Engineer: The target is ADP-ribosylation factor-like protein 6 from Paramecium.

Target sequence: MGGAFGKRKVQVLVVGLDNSGKTSIINALKNEKNATVAPTVGFNKDSVEKFNLNFQFSDMSGQNQYRGMWEQYATKIDGLIFVIDSSDKIRFGIALDEFKLLLETPGFSKDLPILVYANKQDSPDAQNPQFFIDYLELKQYKNPSQCFAGSAKTGVGLDQGLEWLSAKIQQVKPK

Starting minibinder: MVEKYEDFSDEEAKEKAIEFVEKYKEGKIDPEKDEDDLKEFSIWLQEKFFKSRKNKKLYKRFRRGYLDIYRIIKDIQKRKQ

Folding the sequences together gives this model.
Amino acid sequence: MGGAFGKRKVQVLVVGLDNSGKTSIINALKNEKNATVAPTVGFNKDSVEKFNLNFQFSDMSGQNQYRGMWEQYATKIDGLIFVIDSSDKIRFGIALDEFKLLLETPGFSKDLPILVYANKQDSPDAQNPQFFIDYLELKQYKNPSQCFAGSAKTGVGLDQGLEWLSAKIQQVKPK
Amino acid sequence: MVEKYEDFSDEEAKEKAIEFVEKYKEGKIDPEKDEDDLKEFSIWLQEKFFKSRKNKKLYKRFRRGYLDIYRIIKDIQKRKQ
């Protein structure tokens, strides 16, 4: 044990459609090269220490995993990141369905902070964050929520979103 | 951008969605000729179901059409690979 220097660990679920850039965002936040990282058994490759927290990211794959998820994980998750390819207009409706399914599933916590990354902002076709605030109807949910422009390709914008999420997670008092 | 579907009534939108679905079932979708029209119709359907979100009947109708058209687009794109 390296002593009492560890940051508070927080569990953050990362969700989004296939090819939205979920994994690329996690890797950009870690500042690691994807091609050079070899898998190893028994350690967490998806952790990031920033903004006084140790973020433990879980990437959600497999669509049937949403059923009952909130009933089993609500006390284990401190924040949610929803990733949207902001340049892929034909999939916005699919992303909206996924977002609504996730947030409106019985057991979803009304206190859980929600960070939306409008990813791929380096694309000329990308919609801005305000479009997704309106499109996902973020203001209708009681959860603390915000949408940030981001690019996993360039890294631009990602820390601003994570800083916001850090602040919201830290505002929740332990019960 | 030209709104080729802007003046469609709810019934015309339903008929167009059925037309594409039937054409797909019959193997008559031509990816080179139809893909762009399918995409434009898909985007238009998204606008309609979002704008109708306060009317459950209309929302369900436009959303169903969108999903049907999206599945056709996805299948076309998969076959090209």

Analyst: Every structure and every effect on binding here comes from computation, not experiment.

Engineer: The first design combines binder edits K16->L and F50->E. K16 has no steady target contact, while F50 rests against target Y135. Could they weaken the interaction?

Analyst: Yes, the prediction is far weaker, with no reliable pose. A carboxylate may suit Y135's ring poorly, but the edits aren't separated.

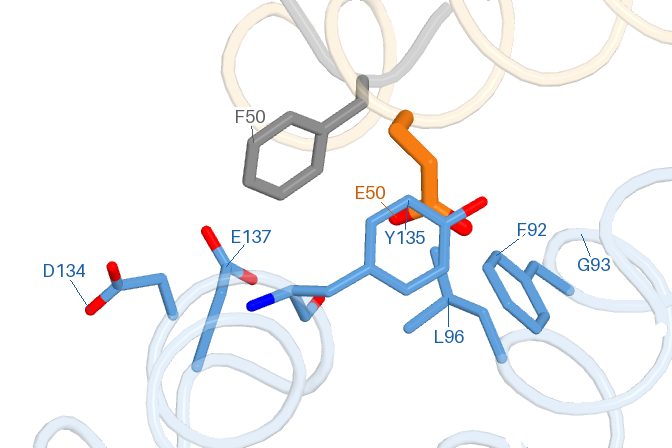
F50->E, overlaid on the earlier pose near target D134, Y135 and E137, with the old side chain gray, the new orange and target residues blue. Here and below, any dashes link polar atoms that lie close in one sampled model; a bond that most other predictions lack is treated as absent in the text.

Engineer: Do Y59->R and Y70->G make a weaker binder? In helix 4, Y59 grazes target D97 and K100, and Y70 lies against target R91 and I94.

Analyst: Much weaker, as modelled, and its placement is uncertain. Glycine removes a packing ring and can loosen a helix, though R59 may contribute.

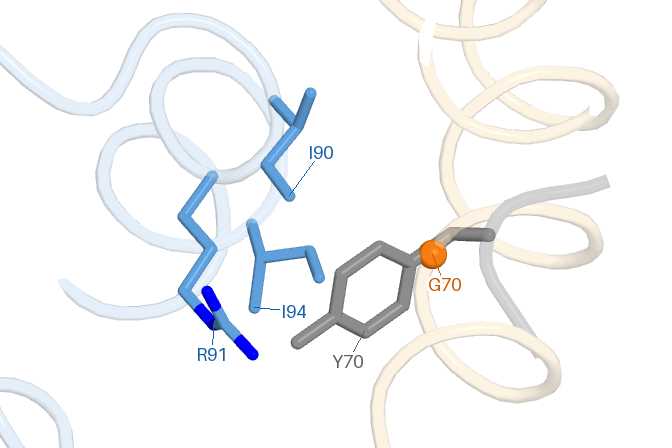
Y70->G beside target I90, R91 and I94.

Engineer: How would you classify E47->I, at a helix 3 position without steady target contact?

Analyst: Predicted binding is greatly decreased, with no dependable pose. The contacts don't explain why.

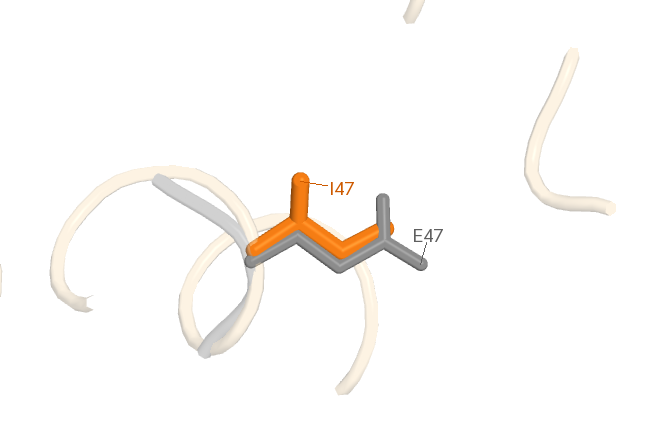
E47->I overlaid on the earlier pose, with no target residue close enough to draw.

Engineer: Loop residue R53 forms a salt bridge with target E137. Y66, in helix 4, nestles against target G93 and I94 and hydrogen-bonds to their backbone and I90's. Does R53->F with Y66->W retain less affinity?

Analyst: Far less is predicted, and the pose is unresolved. Phenylalanine lacks the charge, and tryptophan is bulkier and lacks the hydroxyl; either could be responsible.

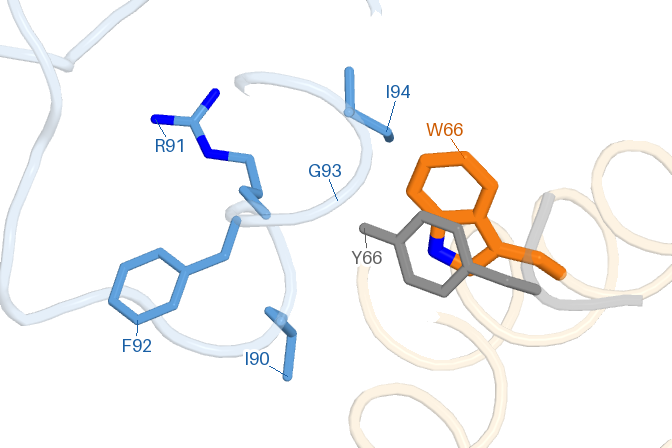
Y66->W near target I90, G93 and I94.

Engineer: Q46, in helix 3, touches target G93 and hydrogen-bonds to Y135 and the backbone of K89 and G93. Could Q46->E weaken binding?

Analyst: Yes, probably severely; no convincing pose emerges. Glutamate has the same reach but cannot donate hydrogen bonds to backbone carbonyls, which may be the problem.

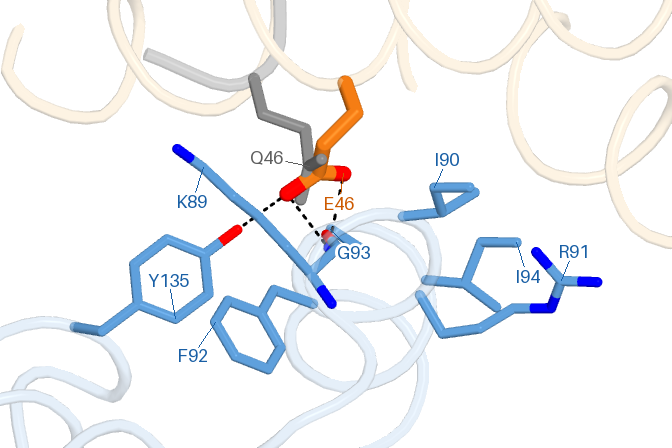
Q46->E among target K89, G93 and Y135.

Engineer: Would F50->E with R53->K make a weaker binder, given that the original residues meet target Y135 and E137, respectively?

Analyst: Far weaker by prediction, with no trustworthy placement. Lysine keeps the charge, so suspicion falls on E50 near the target's acidic D134 and E137, but it isn't isolated.

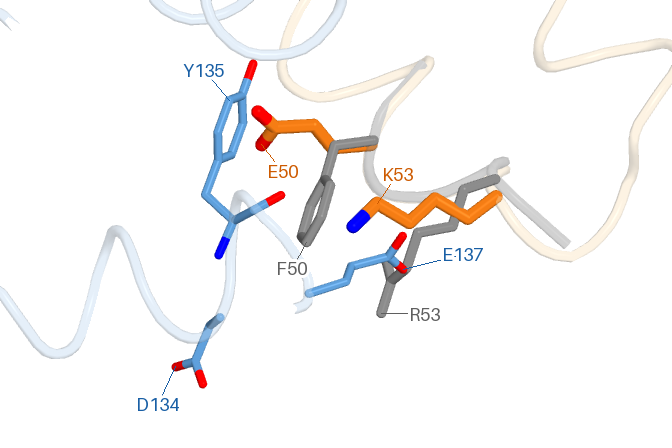
F50->E and R53->K overlaid on the earlier pose near target D134, Y135 and E137.

Engineer: Classify I43->L. This helix 3 isoleucine sits against target K89 and I90.

Analyst: Computed binding is decreased, and the pose is uncertain. Both residues are hydrophobic, so isoleucine's branching may fit better.

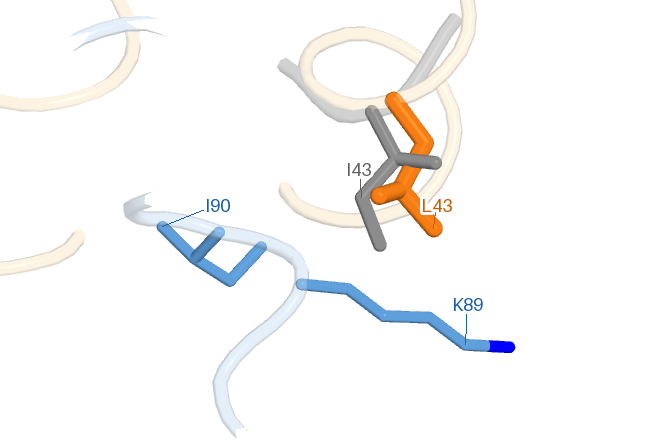
I43->L beside target K89 and I90.

Engineer: Does Q46->N, shortening the amide that reaches target Y135 and the K89 and G93 backbone, retain less affinity?

Analyst: Much less is expected, with no credible pose. Asparagine probably cannot span those partners.

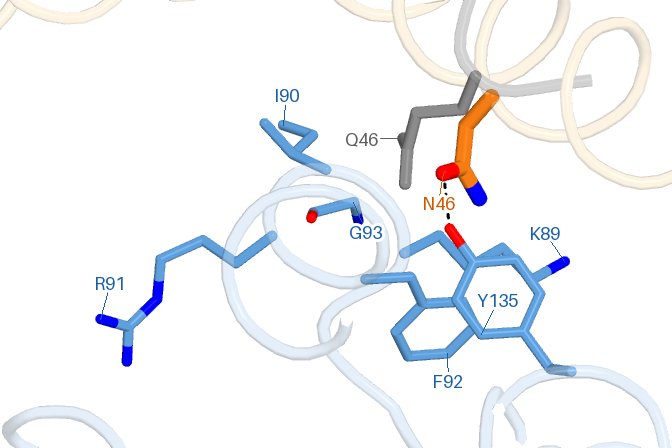
Q46->N near target K89, G93 and Y135.

Engineer: Could K54->S, at a loop position lacking steady target contact, weaken the interaction?

Analyst: Yes, it likely does. Serine makes no steady contact either, so the contacts leave this unexplained.

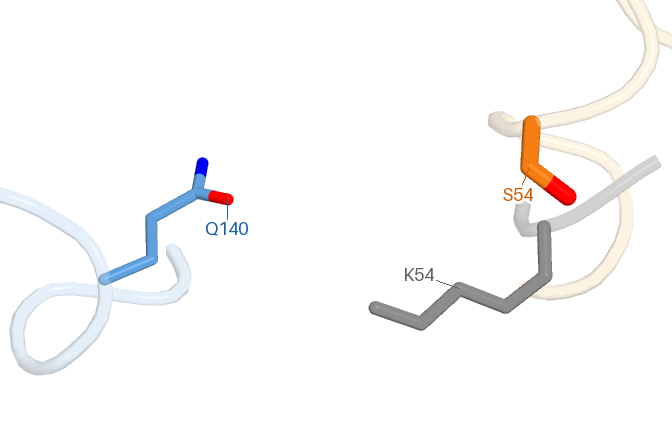
K54->S near target Q140.

Engineer: R63, in helix 4, leans on target D97 and forms a salt bridge with it. Is R63->M a weaker binder?

Analyst: It's predicted to be about equivalent. Methionine still touches D97, suggesting that the bridge adds little or that packing compensates. The starting design remains the incumbent.

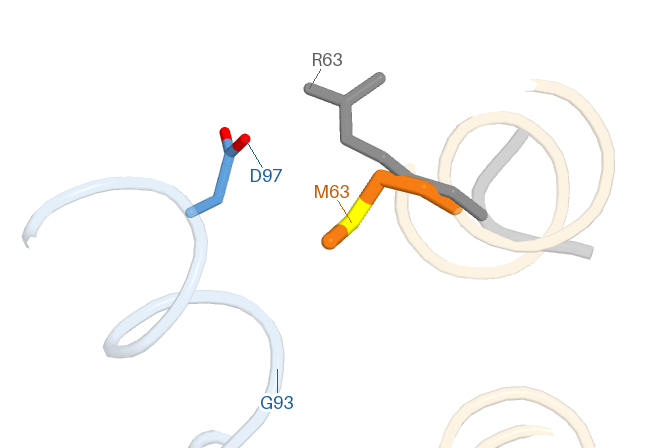
R63->M beside target G93 and D97.

Engineer: How does L67->R classify? This helix 4 leucine only brushes target I94 and D97.

Analyst: Predicted binding is increased, making this the incumbent. R67 forms a salt bridge with D97, plausibly turning a marginal contact into a useful one. Elsewhere, binder F49 gains contact with target Y135 and F50 with D134, while R53 loses its bridge to E137.

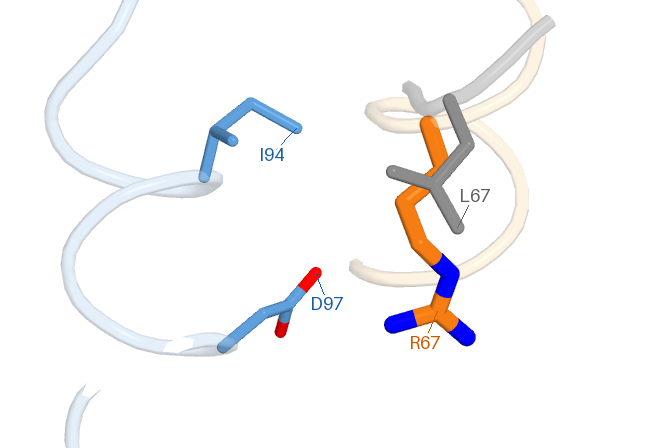
L67->R beside target I94 and D97.

Engineer: K39, in helix 3, rests on target I90. Does K39->E retain less affinity than the incumbent?

Analyst: Yes, less is predicted. Glutamate still touches I90 and binder R53 regains its bridge, but binder F49 loses target L96 and Y135. The charge reversal may shift how the helix sits.

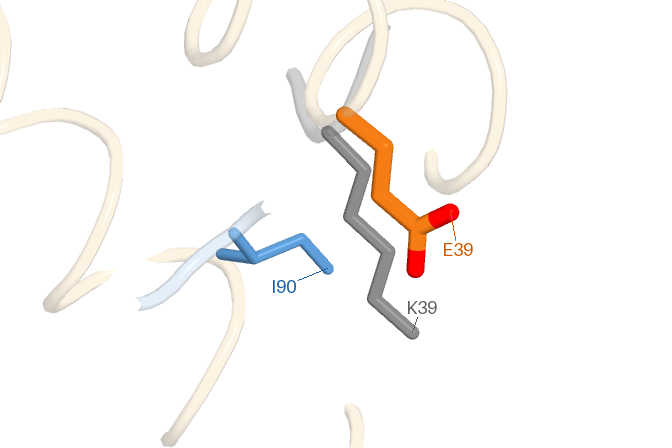
K39->E beside target I90.

Engineer: Could Q77->E weaken the interaction? Q77, late in helix 4, has no steady target contact.

Analyst: Unlikely; it should strengthen it, and it joins R67 in the incumbent. E77 forms a salt bridge with target R91, binder Y70 gains a hydrogen bond to R91, and R53's bridge to E137 returns. The new charge may hold R91 in place.

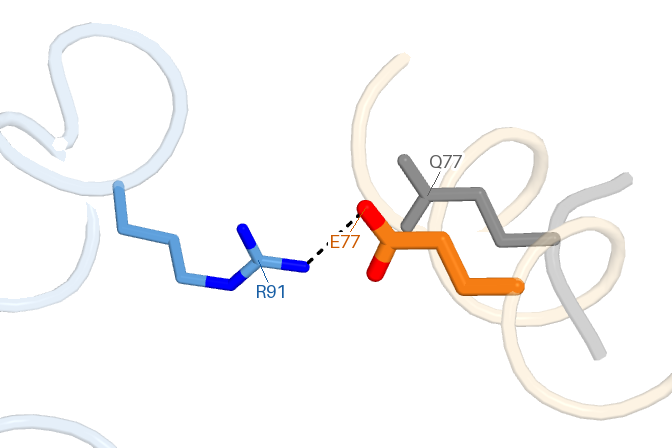
Q77->E beside target R91.

Engineer: Do M1->S and F50->M make a weaker binder? M1 has no steady target contact; F50 now touches target D134 and Y135.

Analyst: Stronger, according to the prediction, so both carry forward. S1 makes no steady contact, and M50 keeps Y135 but drops D134. Binder R53 gains a hydrogen bond to D134's backbone, and R63 reaches target L96, though near the like-charged K100. Flexible methionine may let its neighbours settle, but neither edit can be credited alone.

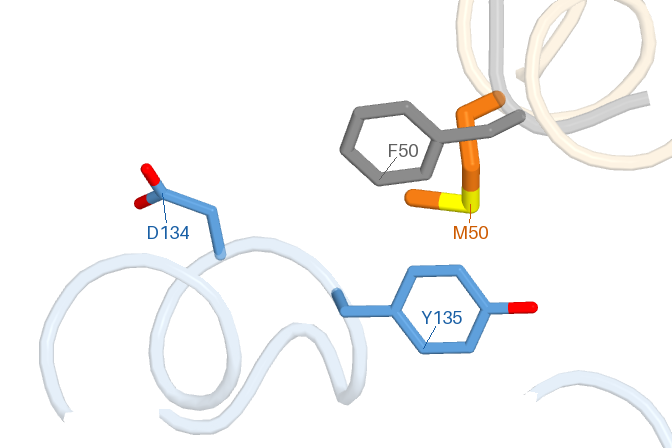
F50->M beside target D134 and Y135.

Engineer: Classify Q46->N on this incumbent, where Q46 still hydrogen-bonds to target Y135 and the K89 and G93 backbone.

Analyst: Modelled binding is sharply decreased. N46 touches and hydrogen-bonds to Y135 but loses the backbone bonds, suggesting those depend on glutamine's length.

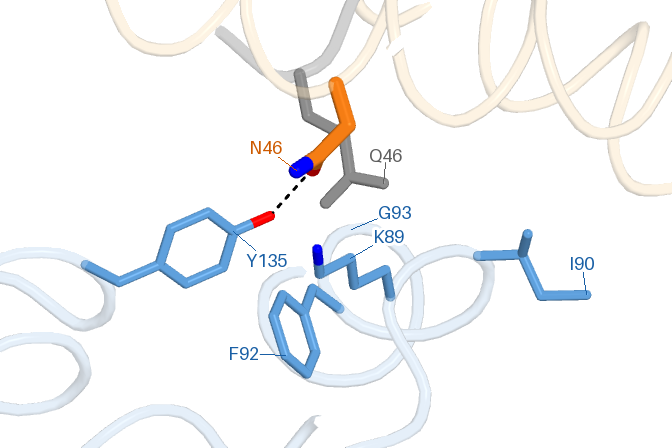
Q46->N among target K89, G93 and Y135.

Engineer: E6, in helix 1, has no steady target contact. Does E6->K retain less affinity?

Analyst: No, about the same is expected, and the incumbent stays. Lysine finds no steady partner either, so charge here probably matters little.

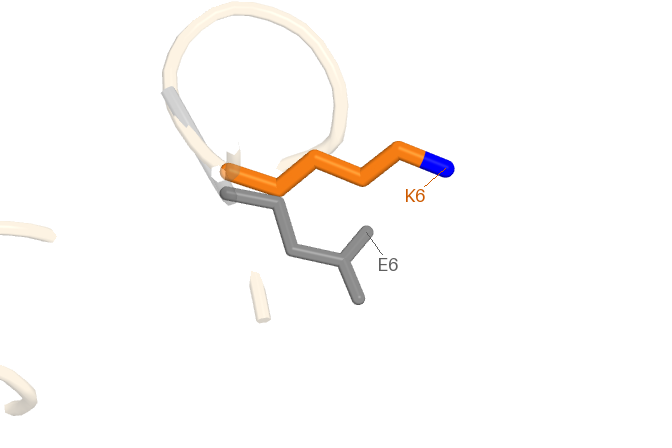
E6->K, with no target residue close enough to draw.

Engineer: Could D36->E with Q46->N weaken binding? D36, in helix 3, has no steady target contact, while Q46 links target K89, G93 and Y135.

Analyst: Yes, it likely weakens it greatly. E36 gains no steady contact, N46 keeps only Y135, and binder F49 loses target L96 and Y135. Q46->N alone is also predicted to be very damaging, so it is the probable cause.

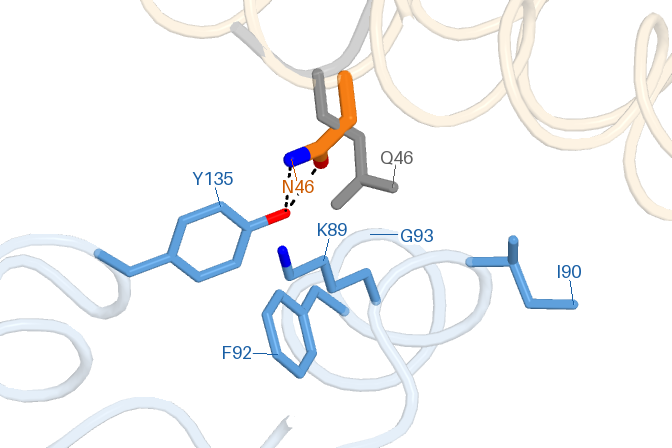
Q46->N near target K89, G93 and Y135.

Engineer: Which design comes out best overall?

Analyst: The one carrying M1->S, F50->M, L67->R and Q77->E. It has a confidently modelled interface and is predicted to bind far better than the start.

Final sequence: SVEKYEDFSDEEAKEKAIEFVEKYKEGKIDPEKDEDDLKEFSIWLQEKFMKSRKNKKLYKRFRRGYRDIYRIIKDIEKRKQ

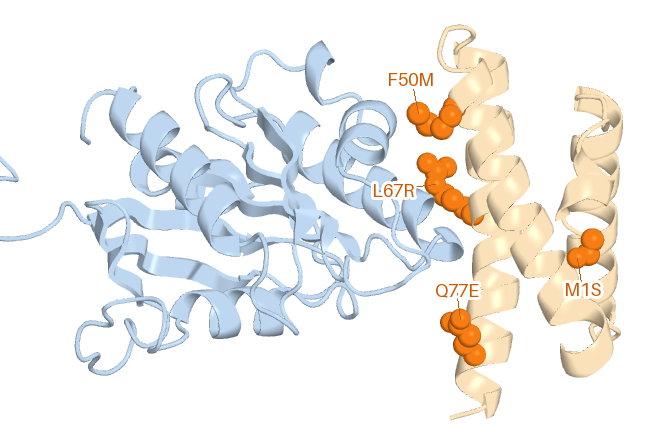
The final complex, target pale blue and binder pale orange, with side chains that differ from the start as orange spheres.

Engineer: What does this target want from a binder?

Analyst: The predictions favor binder helices 3 and 4 lying against the target's helical stretch from K89 to K100 and its Y135. The clearest preference is glutamine at binder position 46, a hydrogen-bond donor long enough to reach the target backbone. Around it they favor isoleucine at 43 and lysine at 39 against target I90, and nonpolar F49 and M50 against target Y135.

They also favor complementary charges: binder R67 for target D97, and binder E77 for target R91. Binder Y66 and Y70 cover target I94, and R53 meets target D134 and E137, though those three were only changed alongside other edits. Position 63 tolerated methionine in the starting design.

The predictions argue against shortening or charging Q46, leucine at 43, glutamate at 39 and, less certainly, glutamate at 50. Even residues without steady contacts need care, since replacing binder E47 or K54 lowers predicted binding.